The target is a BrnT family toxin, or possibly one domain of it: MEYEWDEAKRLSNIEKHRVDLLDALLMFESWVFTELDDRFDYGEARFRSTGMVDGVCYVLIHAERDGRKRLISAWRGGRRDQRKYQAGYARRDQSDER

The starting binder is an antibody Fv: VH: QVQLQESGPGLVAPSQSLSITCTVSGFSLAYSNINWVRQPPGKGLEWLGMIKYNDEKEYNSALKSRLSISKDNSKSQVFLKMNSLHTDDTARYYCARNYDSVPAYWGQGTTLTVSS VL: DIVLTQSPASLSASVGETVTITCRASGNIVGTLAWYQQKQGKSPQLLVYYADDLADGVPSRFSGSGSGTQYSLKINSLQPEDFGSYYCQHYFNFPYTFGGGTKLEIK

The two are predicted to dock like this:
Amino acid sequence: MEYEWDEAKRLSNIEKHRVDLLDALLMFESWVFTELDDRFDYGEARFRSTGMVDGVCYVLIHAERDGRKRLISAWRGGRRDQRKYQAGYARRDQSDER
Amino acid sequence: QVQLQESGPGLVAPSQSLSITCTVSGFSLAYSNINWVRQPPGKGLEWLGMIKYNDEKEYNSALKSRLSISKDNSKSQVFLKMNSLHTDDTARYYCARNYDSVPAYWGQGTTLTVSS
Amino acid sequence: DIVLTQSPASLSASVGETVTITCRASGNIVGTLAWYQQKQGKSPQLLVYYADDLADGVPSRFSGSGSGTQYSLKINSLQPEDFGSYYCQHYFNFPYTFGGGTKLEIK
Repeated sequence: MEYEWDEAKRLSNIEKHRVDLLDALLMFESWVFTELDDRFDYGEARFRSTGMVDGVCYVLIHAERDGRKRLISAWRGGRRDQRKYQAGYARRDQSDER
Repeated sequence: QVQLQESGPGLVAPSQSLSITCTVSGFSLAYSNINWVRQPPGKGLEWLGMIKYNDEKEYNSALKSRLSISKDNSKSQVFLKMNSLHTDDTARYYCARNYDSVPAYWGQGTTLTVSS
Repeated sequence: DIVLTQSPASLSASVGETVTITCRASGNIVGTLAWYQQKQGKSPQLLVYYADDLADGVPSRFSGSGSGTQYSLKINSLQPEDFGSYYCQHYFNFPYTFGGGTKLEIK
């Protein structure tokens, strides 16, 4: 999986959310909960992933095109996000019997 | 404005088939998940199924053999089909759009009566 | 399938009172629970999702709580417009299911 991002947006995200997109993308090295980001009509399919990096919960908005993941924004997950992750993880254990 | 509106035949005989249409506006079906829910008169809500943005479908376990959900993104329409109707299928039928993974925007519903 | 058991099935209360409705899940749903209000002849309206998050525009006298298999909806200082039916609904996994409902009537 290749990643791409807008550098100005990456810097803005650090200023606004105190999270570097490049740090948040490390969540994809472990299990992540991914859902459609249906808050607005973005003109493209966008997704919200919730994952853990060194015990810290992050939320990352991304779009996918031609096998590349375009990173859009990220922030530290709050209690709602952690609950989403825990629920998704619990579902994984019930259905993923590897 | 997110809007959903259900329309259907109103009255259908037992053993016949049902087709209900959910017409949407204010959002794109290509990027939305849509639920179907019904409510028999004086009774509670029953989830029927979901069609996802990517055409994946989920169905109520008890009704799965009789249900089919489809959509036409270009017409902004979602379709619920149900075969082998019983009088117990008499209900108000709703479509609802997800927001943050939960059915949040509901149509006004359309009543189906299954009677001879 | 996860079964949601609501209690009470019906409840009579006066304007100004505080009421609590409960929803028990047959398995751990990890907070993936919503509450809906439905007035007679109307569509359900979302009040709470993720157990304790108020939907936009919902008055702060409504609050949700719970975890695991036990969840509650609390309505402080009931208003005339709060009478109607209330449903819990889980979205932990498919199929989604609703509780049986609670009818809240004016005393």

Binder residues carry H: or L: for the heavy or light chain, and target residues have no prefix. Numbering is sequential along each chain. All structures and outcomes here are model predictions, untested by experiment.

The heavy chain lies over the target's strands at E35, L36, F47 and R48 and the loop from D38 to A45. The light chain follows the arginine-rich helical stretch from R80 to R91. Each variant is built on the reference, the best design so far, and compared with it.

## Variant 1: H:D100

The swap is H:D100→I, in CDR-H3. The aspartate forms salt bridges with R48, R80 and K84 and a backbone hydrogen bond to D38, although it lies near the like-charged E35. Predicted affinity decreases sharply. The model cannot place this binder reliably, plausibly because isoleucine offers the basic cluster no countercharge.

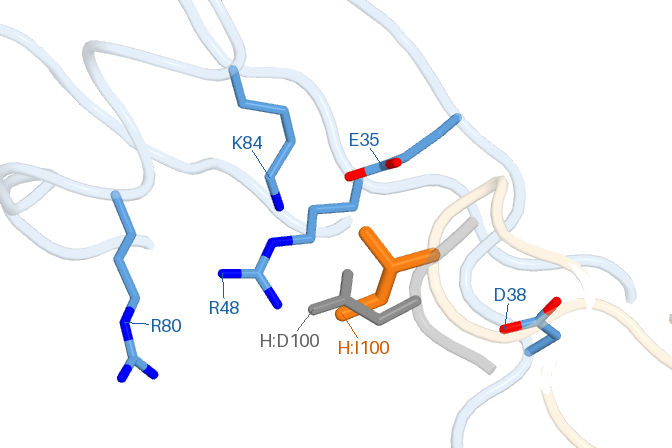
H:D100→I beside E35, D38, R48, R80 and K84, with the old side chain gray, the new one orange and target residues blue. Here and below, any dashes link polar atoms that lie close in one sampled model; the text goes by what most predictions agree on, which may be fewer bonds.

## Variant 2: H:Y99, H:D100 and L:D52

H:Y99→Q replaces a ring resting against R39, H:D100→N neutralizes the same aspartate, and L:D52→E lengthens an acid paired with R79 and R83. The variant is probably far looser than the reference, by the model's estimate. No dependable complex emerges. The lost charge at H:100 is again a suspect, though the swaps cannot be separated.

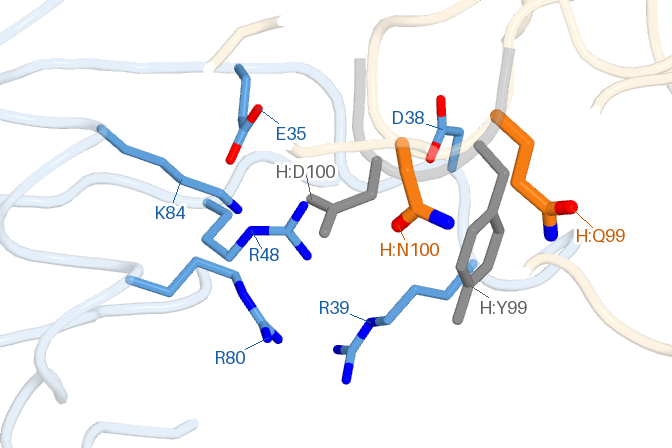
H:D100→N and H:Y99→Q with E35, D38, R39, R48, R80 and K84.

## Variant 3: H:N98 and L:D53

Here H:N98→K and L:D53→Q are examined. The asparagine grazes D38, while the aspartate lies against R80 in a salt bridge. Modelled binding is greatly diminished, and the binder's placement becomes uncertain. Both swaps make the binder more positive, which may suit the arginine-rich helix poorly.

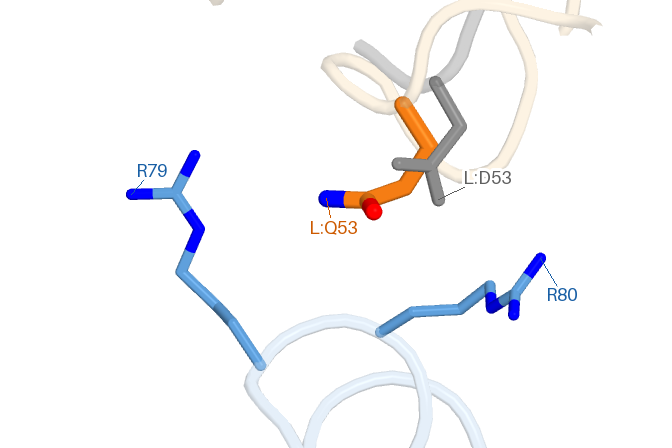
L:D53→Q with R79 and R80.

## Variant 4: H:Y99 and L:D52

H:Y99→Q removes the ring at R39, and L:D52→L removes the acid bridging R79 and R83. Under these swaps, predicted affinity goes up, and the variant becomes the reference.

H:Q99 only brushes D38 and R39, while L:L52 settles against R83. H:D100 loses its bridge to K84 and now lies near D38 instead of E35, and L:Y50 loses a backbone hydrogen bond to R83. Leucine may suit arginine's long aliphatic stem, but the contacts do not clearly explain the gain.

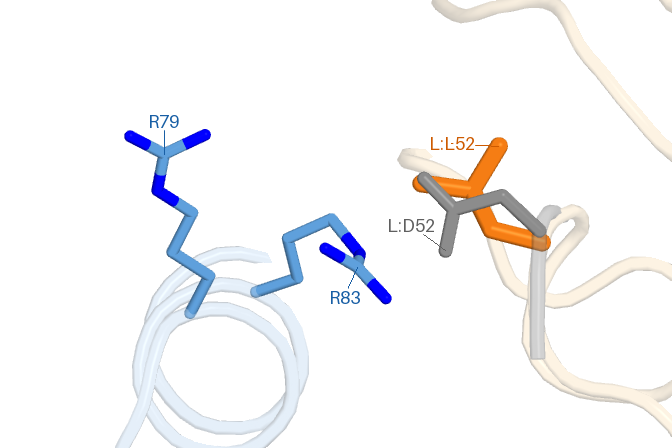
L:D52→L with R79 and R83.

## Variant 5: H:S28, L:L52 and L:N93

The swaps are H:S28→T, L:L52→I and L:N93→D. The old residues respectively skim D41, lean on R83 and hydrogen-bond to Q94. Predicted affinity is maintained, so the reference stays. H:T28 hydrogen-bonds to D41, L:I52 still meets R83, and L:D93 contacts R91 and bridges to R98. The new polar bonds may only repay the cost of displacing water.

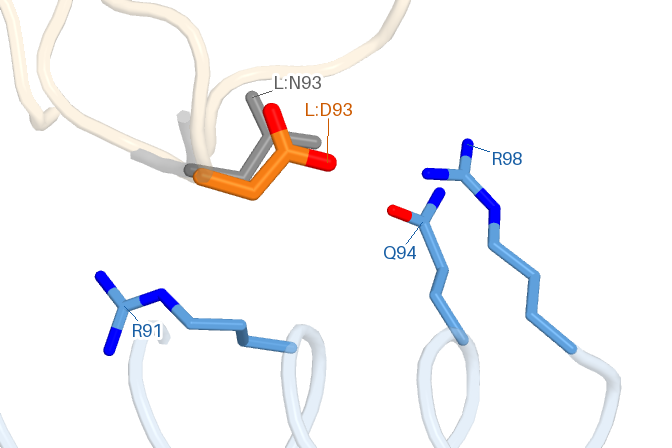
L:N93→D with R91, Q94 and R98.

## Variant 6: L:G31

L:G31→F adds a side chain in CDR-L1, where glycine makes no lasting target contact. The prediction is that this variant is probably tighter, and it becomes the reference.

The ring lies against R83. L:Y50 regains its bond to that residue, and H:Y31 gains a hydrogen bond to the E44 backbone. This lone swap earns the credit, likely by covering more of the arginine, which pairs well with aromatic rings.

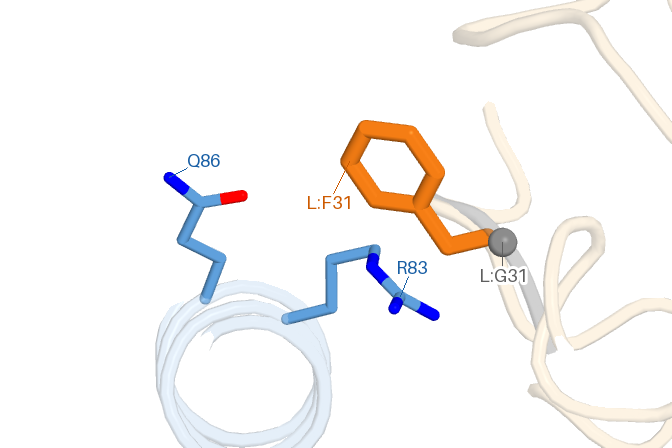
L:G31→F with R83 and Q86.

## Variant 7: H:R97, L:Y50 and L:L52

Here H:R97→N, L:Y50→E and L:L52→Q are examined. The arginine hydrogen-bonds to the D38 backbone. The tyrosine covers R80 and K84 and makes a backbone bond to R83, which the leucine also touches. Computed binding is strongly diminished.

H:N97 falls out of contact, L:E50 retains only R80, and L:Q52 stays against R83. Either the lost bond to D38 or the reduced cover of the helix could be responsible. Despite the nearby positive charges, the glutamate forms no salt bridge.

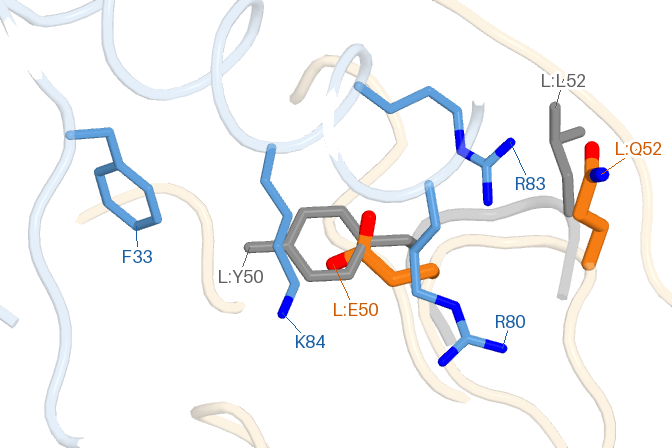
L:Y50→E and L:L52→Q with F33, R80, R83 and K84.

## Variant 8: H:Y53

H:Y53→W enlarges the CDR-H2 ring that sits on L36 and F47. Under this swap, predicted affinity holds steady, and the reference is unchanged. Tryptophan keeps those contacts and reaches A45, suggesting that either ring covers this hydrophobic patch adequately.

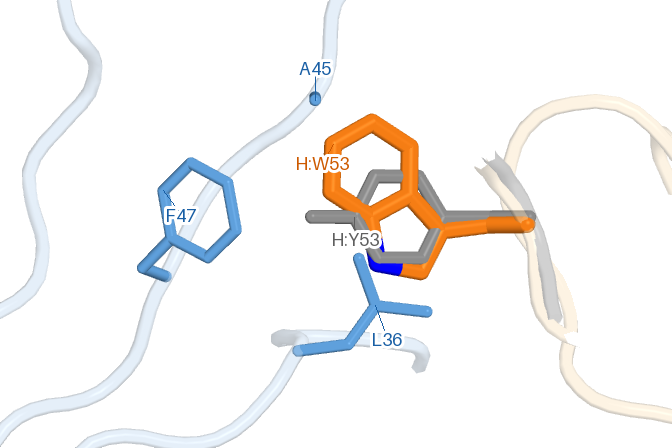
H:Y53→W with L36, A45 and F47.

## Variant 9: H:Q99, L:F31 and L:F92

The swaps are H:Q99→Y, L:F31→A and L:F92→Y. H:Q99 grazes D38 and L:F31 covers R83. L:F92 spans A87, A90, R91 and Q94, with a backbone bond to R91. Predicted affinity decreases steeply.

H:Y99 recovers R39, and L:Y92 loses Q94 but adds a backbone bond to R98. L:A31 scarcely reaches R83, and the hydrogen bonds gained in variant 6 disappear. That variant makes the missing ring a likely contributor.

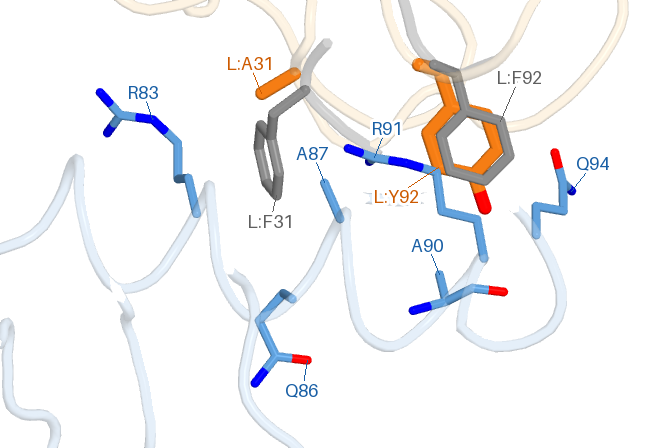
L:F92→Y and L:F31→A with R83, Q86, A87, A90, R91 and Q94.

## Variant 10: H:Y31, L:F31 and L:L52

This variant combines H:Y31→F, L:F31→Y and L:L52→D. The tyrosine lies along D41, G43, E44 and A45, hydrogen-bonding to the G43 and E44 backbone, while both light-chain residues touch R83. The model rates it as probably looser than the reference.

H:F31 keeps the packing but lacks the hydroxyl for those bonds. L:Y31 stays on R83, and L:D52 bridges R79 and R83 as L:D53 loses a bridge to R83. The missing hydroxyl and the reduced nonpolar cover are both plausible causes.

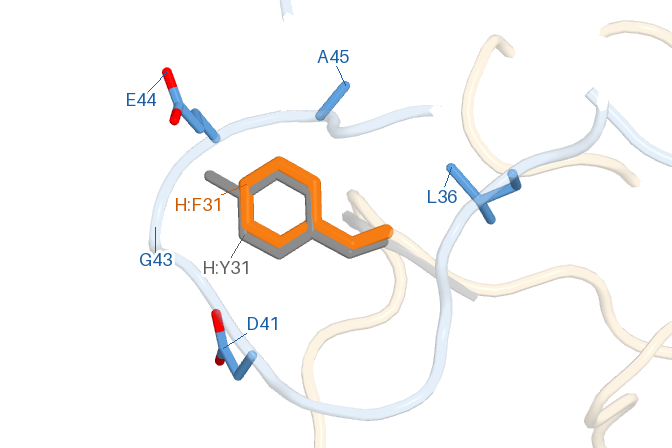
H:Y31→F with L36, D41, G43, E44 and A45.

## Variant 11: H:S28

Here H:S28→Q is examined, at a serine only lightly in touch with D41. Predicted binding is essentially unaffected, so the swap is not kept. H:Q28 rests against D41 and makes a backbone bond to it, while H:Y31 loses its bond to E44. The gain and loss may cancel.

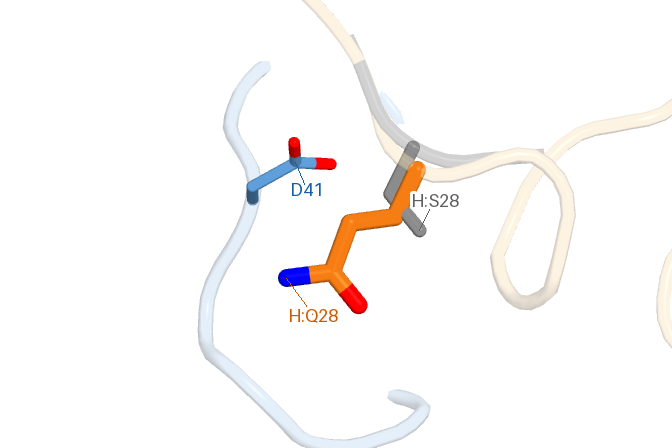
H:S28→Q with D41.

## Variant 12: L:Y49 and L:Y50

L:Y49→Q replaces a framework ring that touches and hydrogen-bonds to R80. L:Y50→F trims the hydroxyl from its neighbor, which meets R80, R83 and K84. Under these swaps, expected affinity goes down.

L:Q49 loses hold of the target, while L:F50 lies against the same residues without the backbone bond to R83. H:Y31 also loses its bond to E44. Leaving R80 without L:Y49 is a reasonable, though unisolated, explanation.

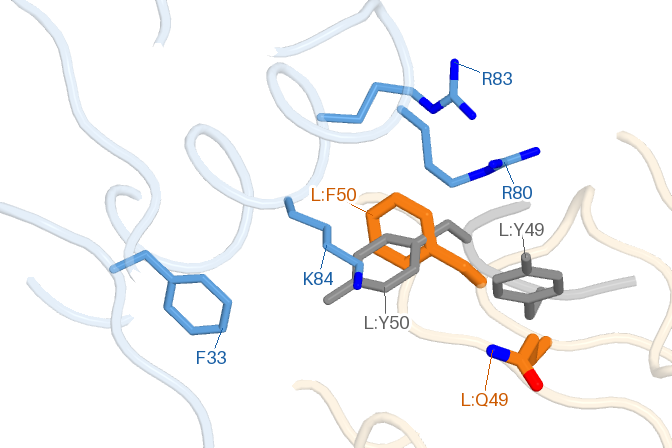
L:Y50→F and L:Y49→Q with F33, R80, R83 and K84.

## Variant 13: H:S32, H:Q99 and L:Y50

The swaps are H:S32→F, H:Q99→Y and L:Y50→I. The serine and glutamine just brush L36 and D38, respectively, and the tyrosine engages R80, R83 and K84. Predicted affinity increases, and all three swaps pass into the new reference.

H:F32 spreads over D38, F40 and D41, H:Y99 returns to R39, and L:I50 preserves the tyrosine's contacts. H:S28 and H:S101 gain backbone bonds to D41 and D38, and H:Y53 reaches A45, although H:Y31 loses its bond to E44. Closer coverage of the loop may explain the gain, but no single swap can claim it.

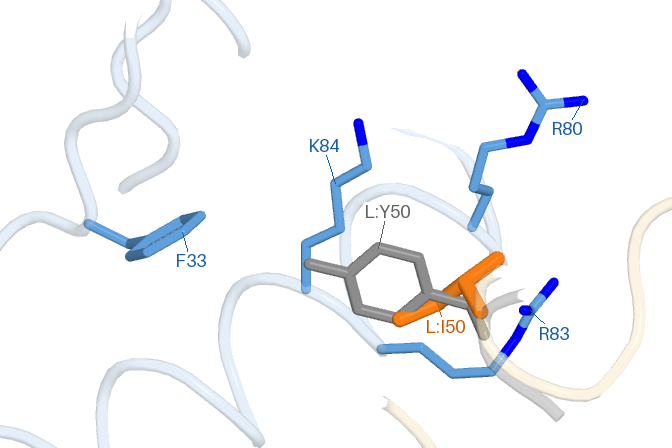
L:Y50→I with F33, R80, R83 and K84.

## Variant 14: L:F92

L:F92→W enlarges the CDR-L3 ring, which now touches A90 and R91 and makes a backbone bond to R91. In predicted binding the variant is probably indistinguishable from the reference, which stays. Tryptophan extends to A87 and Q94, but L:I50 slips off R80, perhaps offsetting the wider contact.

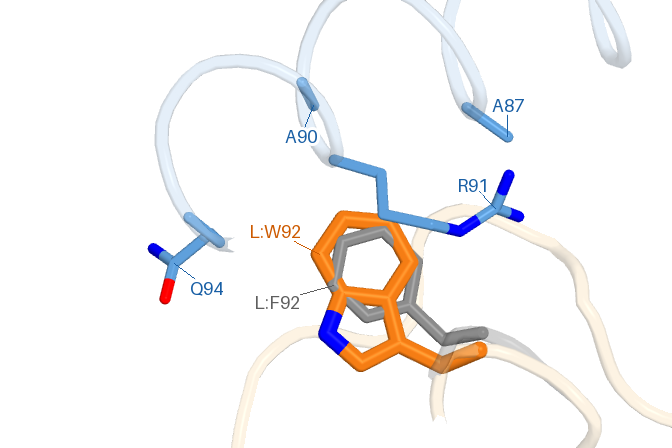
L:F92→W with A87, A90, R91 and Q94.

## Variant 15: H:D100, H:S101 and L:Y49

Here H:D100→G, H:S101→T and L:Y49→H are examined. The aspartate bridges K84, the serine hydrogen-bonds to E35, and both make backbone bonds to D38. The tyrosine holds R80. Modelled binding is severely diminished.

H:G100 keeps only the backbone bond, H:T101 merely skims E35 and D38, and L:H49 disengages. H:F32 also loses F40, and L:I50 loses R80. The damage is probably shared, and it fits the earlier results at H:100 and L:49.

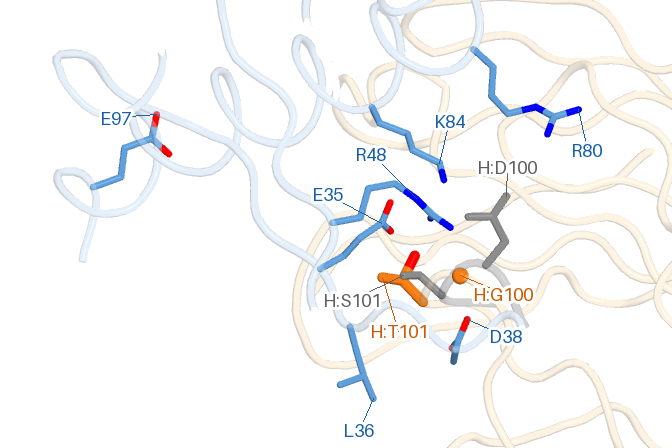
H:D100→G and H:S101→T with E35, L36, D38, R48, R80, K84 and E97.

## Variant 16: H:Y31

H:Y31→V shortens the residue that covers G43, E44 and A45 and hydrogen-bonds to the G43 backbone. Under this swap, predicted affinity goes down. Valine keeps E44 and A45 but loses G43, and H:D100 moves near the like-charged D38. Together with variant 10, this suggests that the loop favors tyrosine's reach and hydroxyl.

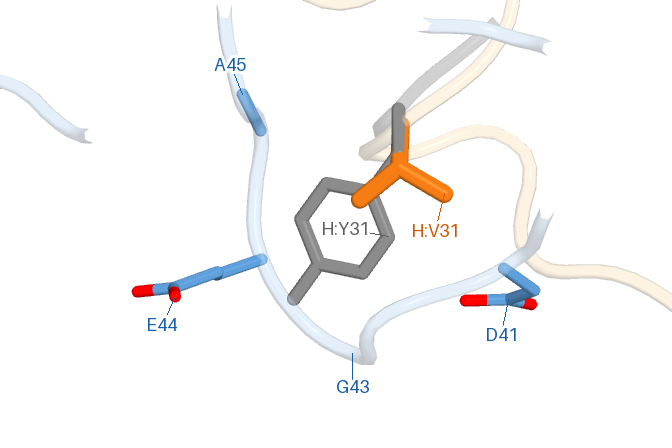
H:Y31→V with D41, G43, E44 and A45.

## What the target wants

The best design overall is variant 13: VH: QVQLQESGPGLVAPSQSLSITCTVSGFSLAYFNINWVRQPPGKGLEWLGMIKYNDEKEYNSALKSRLSISKDNSKSQVFLKMNSLHTDDTARYYCARNYDSVPAYWGQGTTLTVSS VL: DIVLTQSPASLSASVGETVTITCRASGNIVFTLAWYQQKQGKSPQLLVYIALDLADGVPSRFSGSGSGTQYSLKINSLQPEDFGSYYCQHYFNFPYTFGGGTKLEIK

It differs from the start by H:S32→F, L:G31→F, L:Y50→I and L:D52→L, with H:Y99 restored. It ranks far above the start in the predictions, and its interface is modelled with confidence.

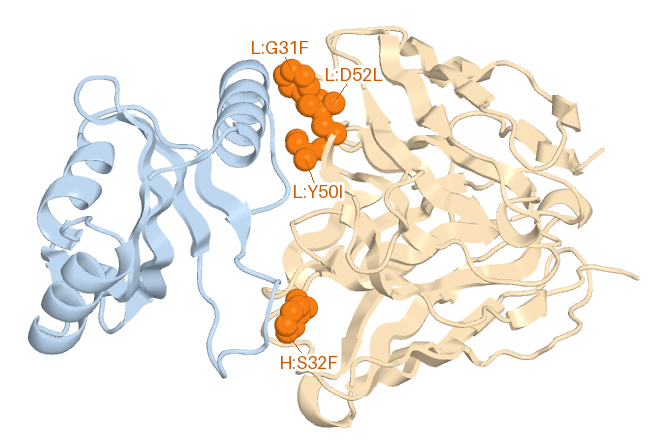
The whole final complex, with the target pale blue, the binder pale orange and side chains that differ from the start as orange spheres.

On the basic helix, the predictions favor nonpolar cover alongside well-placed acids. They support phenylalanine at L:31 against R83 and tyrosine at L:49 against R80. The best design also has hydrophobic residues at L:50 and L:52, aspartate at L:53, and a ring at L:92 against A90 and R91. Aspartate at H:100 appears especially important, since every variant without it fares far worse.

Along the loop and strands, the predictions favor tyrosine at H:31 and retain aromatics at H:32 and H:53, with H:R97 and H:S101 supplying hydrogen bonds to D38 and E35. The evidence for tyrosine over glutamine at H:99 is inconclusive.

The predictions argue against neutralizing H:D100, shrinking the rings at H:31, L:31 or L:49, and assuming that any acid near an arginine will help. Tryptophan at H:53 or L:92 and extra polar contacts at H:28 or L:93 bring no computed gain.